Researcher: The target is a bacterial rhodanese domain-containing protein: MEIKIITREELVNLQKEKKPKLIDVLDRKSYEKEHLPGALSIPLDELSGKAGELLPNKDELIITYCGGFDCPASTKAAKILLGQGYKNVLDYKGGLEDYKAGKLPLESGCHCQ

The starting design is a 75-residue minibinder: QNARYRRDYRRLRRKLRKAMRGEEKDLKVLQKLLRDISKVANQMNNDDKADKKLERKVYALLRDSSRIVSEAEAQ

Predicted starting complex, target first:
């Protein structure tokens, strides 16, 4: 199993060319305040138990992210998903920190259940 | 493996410091530097024996490089 860290440029290109599932692994309060456009809220501590239900297609492209370069949660999430048989998982390590530095618009509000 | 990571870290840090001082402004060169740092970060992330202290330093380079590229793109 090998994790691939992607840059902001790679993230933006993938969003234009494909329909990746963006997974915000911070807590729901953080997600409601701000998240990448279209991202799903699956906090890291819930991911192992909920991935099968919320991400039923193990062949789809999944990108995990969290608060920024110092946050280990996105990498841990990617490892969990790969360990559960998800085949196309990328780690957007720069997360919210990097996305904001690129001056890209964020969303707010709840898309959760 | 850590000796190689440390040599790569020092080399990349030197290039990044030049860019931060304004001695390298070519966007394509800065983008390559970002990719080179990202490659080392990814190698260490997938190596269970990688020095965690050094790995954090590489992540710091990755952050600074991403900021420099963003600043160059805004110009």

Where do they meet?

Modeller: Binder helix 2 lies along the target's N-terminal stretch, from E2 to T7. Helix 3 reaches target R8, F69, D70, K93, E97 and D98. All structures and effects here come from comparing computed models, and none is measured.

Researcher: Call the best design so far the parent. Does R63K with S66M give better affinity than the start?

Modeller: No, poorer predicted affinity. Binder R63 forms salt bridges with target D70 and E97, while binder S66 hydrogen-bonds to target D98. The variant cannot be placed reliably, so neither helix 3 swap can be singled out.

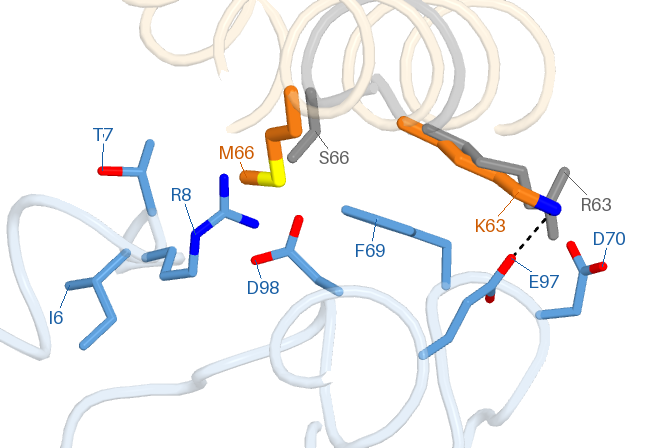
R63K and S66M near target D70, E97 and D98, with old side chains gray, new ones orange and target residues blue. The close-ups each come from a single predicted structure, whose polar contacts are dashed; the description keeps to bonds found in a majority of the models.

Researcher: Does S66W give the target a stronger partner?

Modeller: No, a weaker one is predicted. Tryptophan trades the hydrogen bond to target D98 for contact with target E9 and E10, and the binder shifts, perhaps to accommodate the ring.

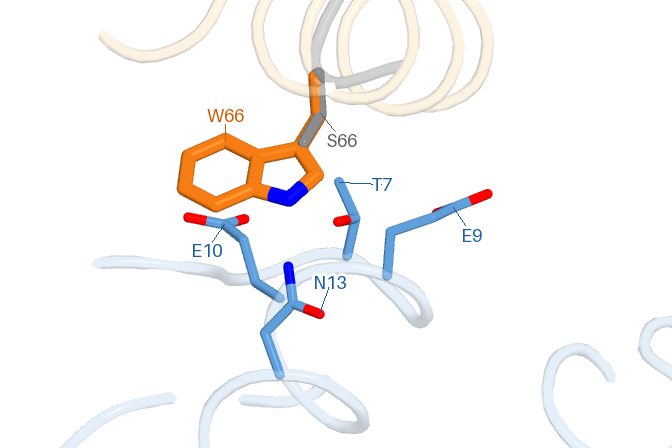
S66W near target E9 and E10, with the old binder laid onto the new pose.

Researcher: Does R63W with S66N retain, exceed or fall short of the parent's binding?

Modeller: It is predicted to fall short. Tryptophan cannot form arginine's salt bridges, but with no dependable pose, the cause stays open.

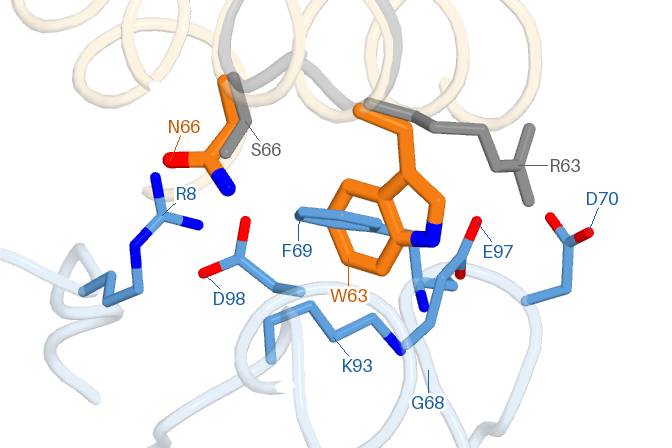
R63W and S66N laid onto the earlier pose, near target F69, D70, E97 and D98.

Researcher: Rate L34H with S70P as positive, negative or null for affinity.

Modeller: Negative, by prediction. On helix 2, histidine keeps leucine's contact with target T7. Proline loses serine's hydrogen bond to target R8 and may strain helix 3, although binder S66 gains a backbone bond to that arginine and binder R67 pairs with target E97.

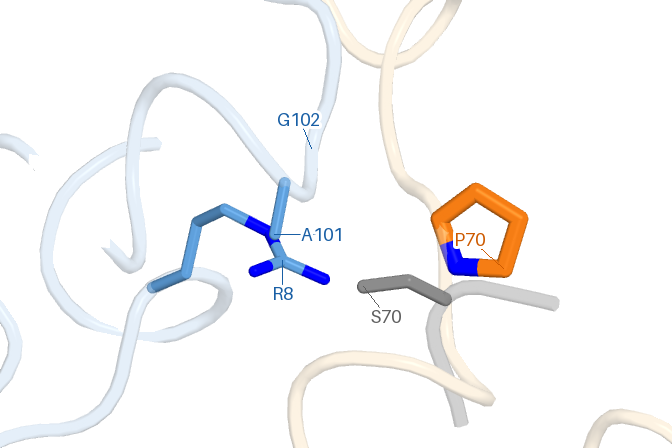
S70P near target R8, A101 and G102.

Researcher: Choose a label for R63Q: beneficial, detrimental or neutral.

Modeller: Beneficial, by a large predicted margin. Glutamine gives up the salt bridges to target D70 and E97 and hydrogen-bonds to target D98. The binder shifts, bringing its E55 and R56 against target F69 and its N45 against target K93. A shorter, neutral side chain may allow a better overall fit, even beside acidic residues. This becomes the parent.

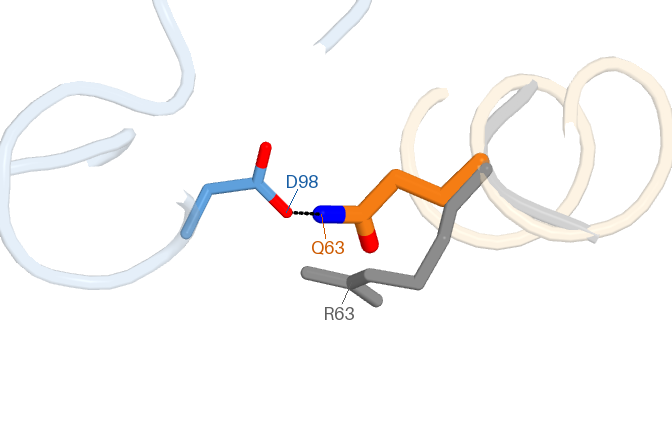
R63Q and target D98, with the old binder laid onto the new pose.

Researcher: Does S38K with N45V improve on that parent's affinity?

Modeller: Yes, better predicted affinity. Binder S38 has no steady partner, whereas lysine reaches target E10 to form a salt bridge. Valine keeps asparagine's contacts with target I5 and K93 and adds I3, plausibly suiting those nonpolar isoleucines. Binder Y59 and L62 also settle against target I5. Both helix 2 swaps carry forward, their separate shares unknown.

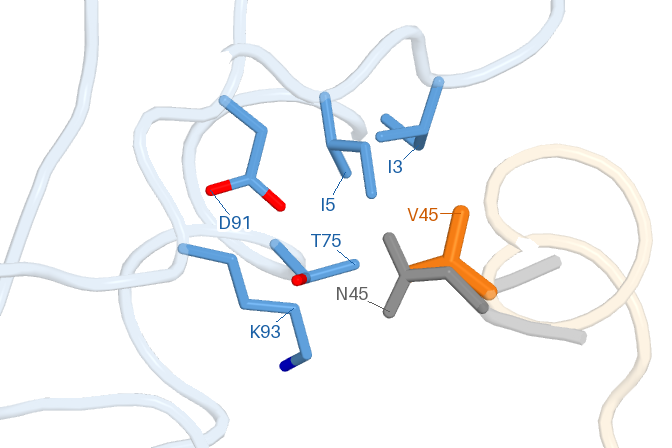
N45V among target I3, I5 and K93.

Researcher: Does V45L make a stronger partner?

Modeller: No, an equivalent one in the models. Leucine keeps target I3 and K93 and exchanges I5 for T75. Either aliphatic side chain seems to fit, and valine stays.

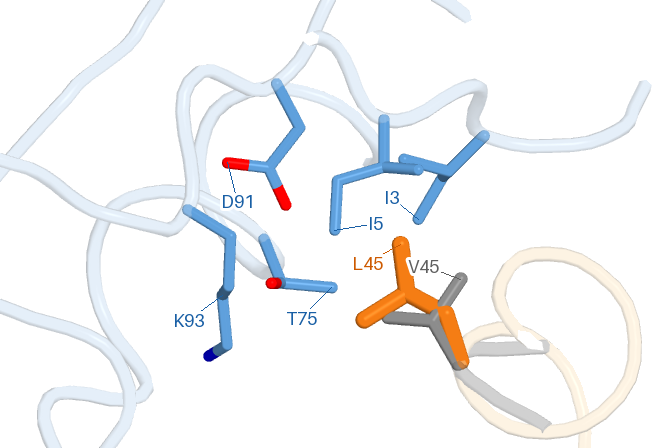
V45L among target I3, I5, T75 and K93.

Researcher: Determine how E55R with L62M compares with the parent's binding.

Modeller: It falls far short in the prediction. Binder position 55 still touches target F69 despite the charge reversal, and methionine adds target I6 to leucine's I5 and T7. Elsewhere, binder V45 loses target K93, and binder S66 and S70 lose contacts with target E9. Those indirect losses may matter, but neither swap is isolated.

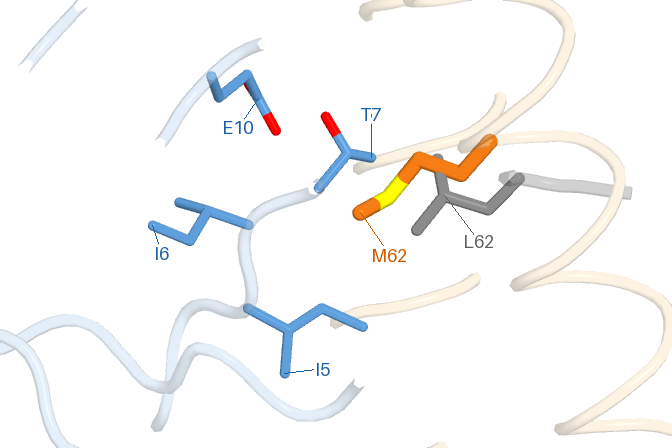
L62M near target I5, I6 and T7.

Researcher: Rate K38Q for affinity.

Modeller: Strongly negative, as computed. Glutamine hydrogen-bonds to the backbone of target I5 but loses the salt bridge with target E10. Since this is a lone swap, it suggests that the positive charge matters here, though contacts also rearrange along helix 3.

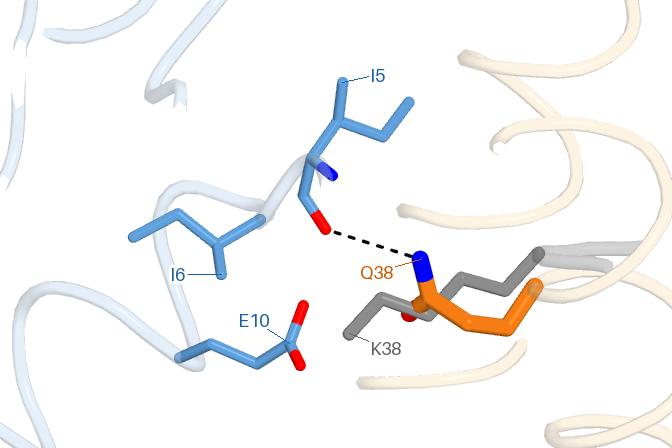
K38Q near target I5, I6 and E10.

Researcher: Which label fits N46D with L62K?

Modeller: Detrimental, with a large predicted loss and no trustworthy pose. Binder N46 rests against target E2 and hydrogen-bonds to the backbone of target I3. Aspartate may be repelled by that glutamate, while lysine would bring charge beside the nonpolar target I5. Either could hurt.

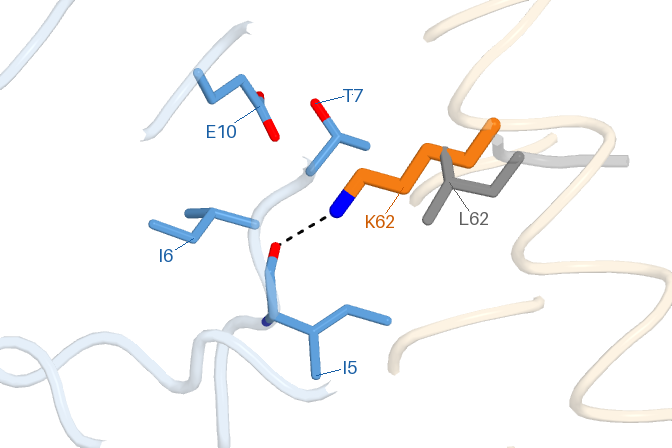
L62K near target I5, I6, T7 and E10.

Researcher: Does D48E with D64E give better affinity?

Modeller: No, about equal predicted affinity. Binder D48, in a loop, has a salt bridge with target K79 that glutamate does not keep. Binder position 64, on helix 3, has no steady partner either way. The bridge looks dispensable, and the parent stays.

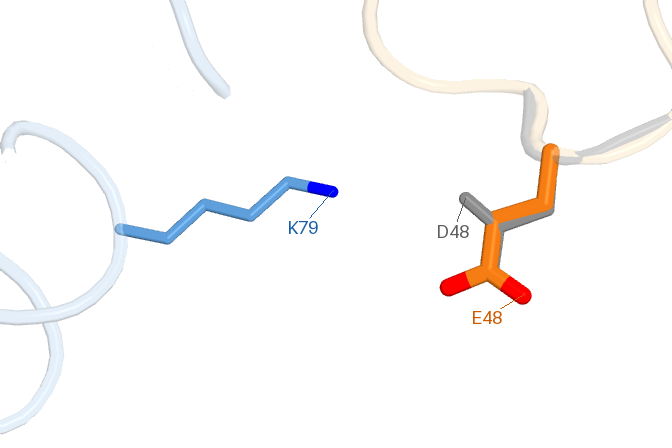
D48E and target K79.

Researcher: Does D48W give the target a stronger partner?

Modeller: No, a far weaker one is predicted. Tryptophan finds no lasting contact, and binder S70 loses target E9. The bridge to target K79 goes too, but glutamate loses that harmlessly, so the contacts don't readily explain the size of this drop.

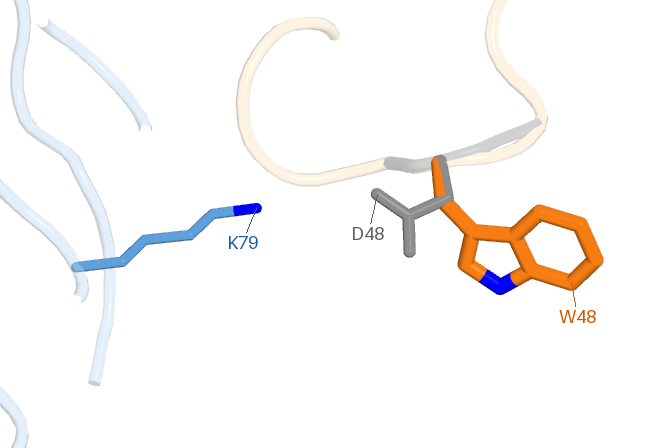
D48W and target K79.

Researcher: Does Y59F with L62N retain, exceed or fall short of the parent's binding?

Modeller: It falls short, as modelled. Phenylalanine keeps target I5, F69 and K93 but lacks tyrosine's hydrogen bond to the backbone of target G94. Asparagine only grazes target I5 and T7, where leucine sits snugly. Poorer packing may contribute, though the two effects cannot be separated.

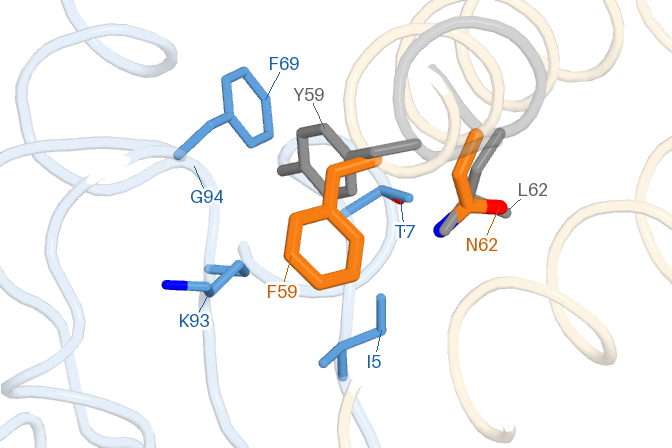
Y59F and L62N near target I5, T7, F69, K93 and G94.

Researcher: How would you rate E55Q with L62F?

Modeller: Most likely null for predicted affinity. Glutamine still meets target F69, and phenylalanine spreads across target I5, I6, T7 and E10. A larger hydrophobic residue seems tolerated in this pairing, but the broader contact brings no net gain, so neither swap is kept.

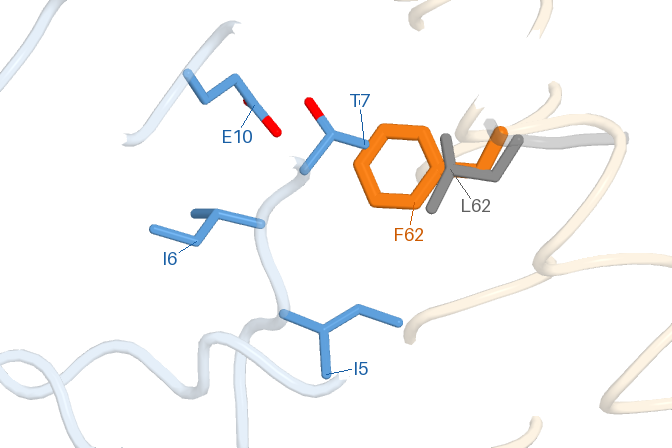
L62F near target I5, I6, T7 and E10.

Researcher: Choose a label for L62A with S66P.

Modeller: Detrimental, and heavily so in the prediction. Alanine loses target I5 and hardly reaches T7. Proline touches target E9 but lacks the hydrogen bonds that serine makes to target T7 and E9 in this parent. It may also distort helix 3.

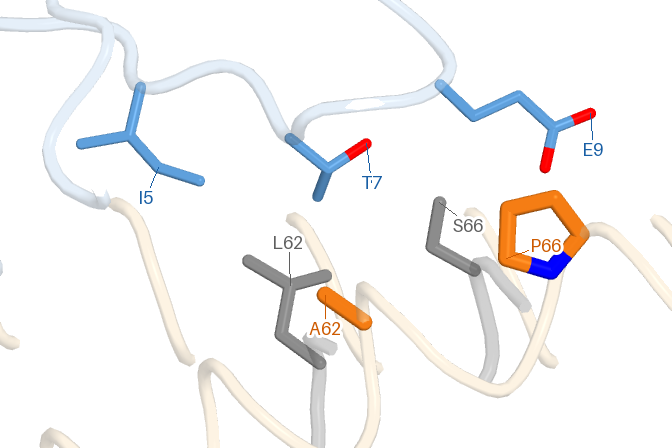
L62A and S66P near target I5, T7 and E9.

Researcher: Does L34F with Y59H give better affinity than the parent has?

Modeller: Yes, better predicted affinity. Binder L34 has no steady contact in the parent, while phenylalanine reaches target T7 and E10. Histidine keeps only target F69, giving up I5, K93 and G94, and binder L62 also leaves target I5. The new aromatic packing may outweigh those losses, but neither swap can be credited alone. Both carry forward.

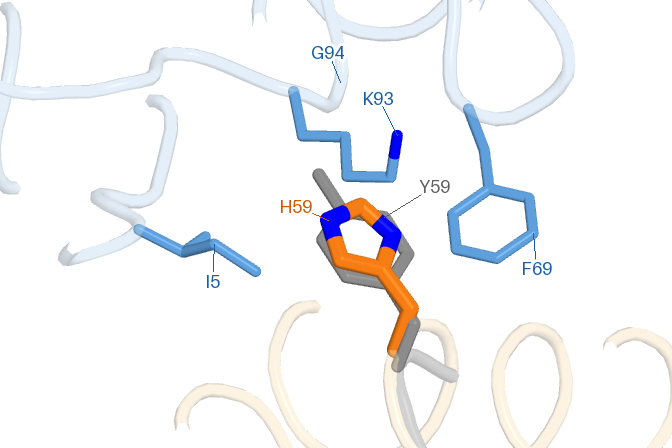
Y59H near target I5, F69, K93 and G94.

Researcher: Does F34Y with N46L make a stronger partner than this parent?

Modeller: No, a weaker one is expected. Tyrosine keeps the ring's contacts and adds a hydrogen bond to target E10. Leucine still touches target E2 and I3, but its side chain cannot hydrogen-bond to the I3 backbone. That lost bond may be worth more than the new one.

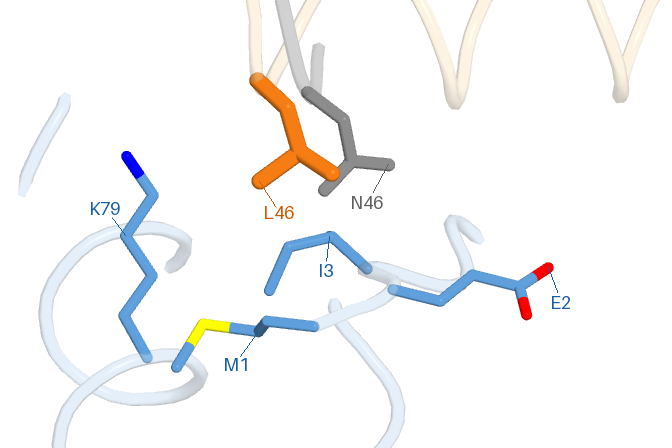
N46L near target M1, E2 and I3.

Researcher: Determine how A41P with S66A compares with the parent's binding.

Modeller: It is predicted to fall far short, with no reliable placement. Binder A41 only brushes target I5, but proline there could disrupt helix 2. Alanine removes the serine hydroxyl from beside target T7 and E9. Either is a plausible cause.

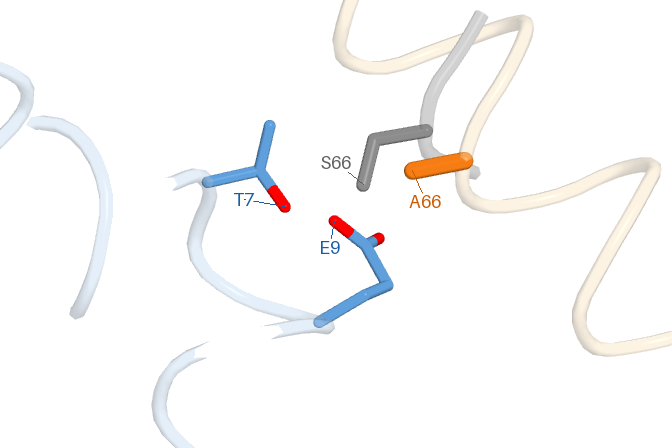
S66A near target T7 and E9.

Researcher: Which design comes out best overall?

Modeller: The one carrying L34F, S38K, N45V, Y59H and R63Q. Its modelled interface is confident, and it is predicted to bind far better than the start. Its sequence is: QNARYRRDYRRLRRKLRKAMRGEEKDLKVLQKLFRDIKKVANQMVNDDKADKKLERKVHALLQDSSRIVSEAEAQ

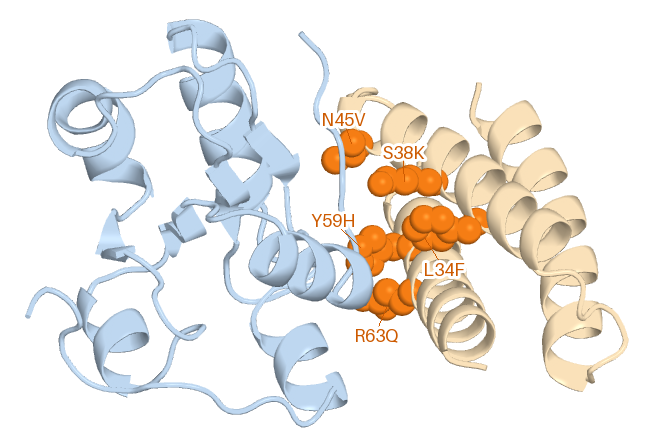
The final complex, with the target pale blue, the binder pale orange and side chains that differ from the start as orange spheres.

Researcher: What does this target want from a binder?

Modeller: On binder helix 2, the predictions favor a positive charge at 38 for target E10, an aliphatic residue at 45 beside target I3 and K93, and amides at 42 and 46 bonding to the target backbone, though 42 is never varied. Phenylalanine at binder 34, against target T7 and E10, is favored together with histidine at 59.

On binder helix 3, the clearest preference is neutral glutamine over arginine at 63, facing target D98. Binder positions 55, 56 and 59 then gather around target F69. The favored designs keep leucine at 62 against target T7, and serine at 66 bonding to target T7 and E9.

The predictions disfavor removing the charge at binder 38 or putting tryptophan at 48 or 66. From paired swaps only, they also argue against prolines in the helices, small or polar residues at 62, and replacing binder N46. Extra contacts alone do not reliably improve predicted binding.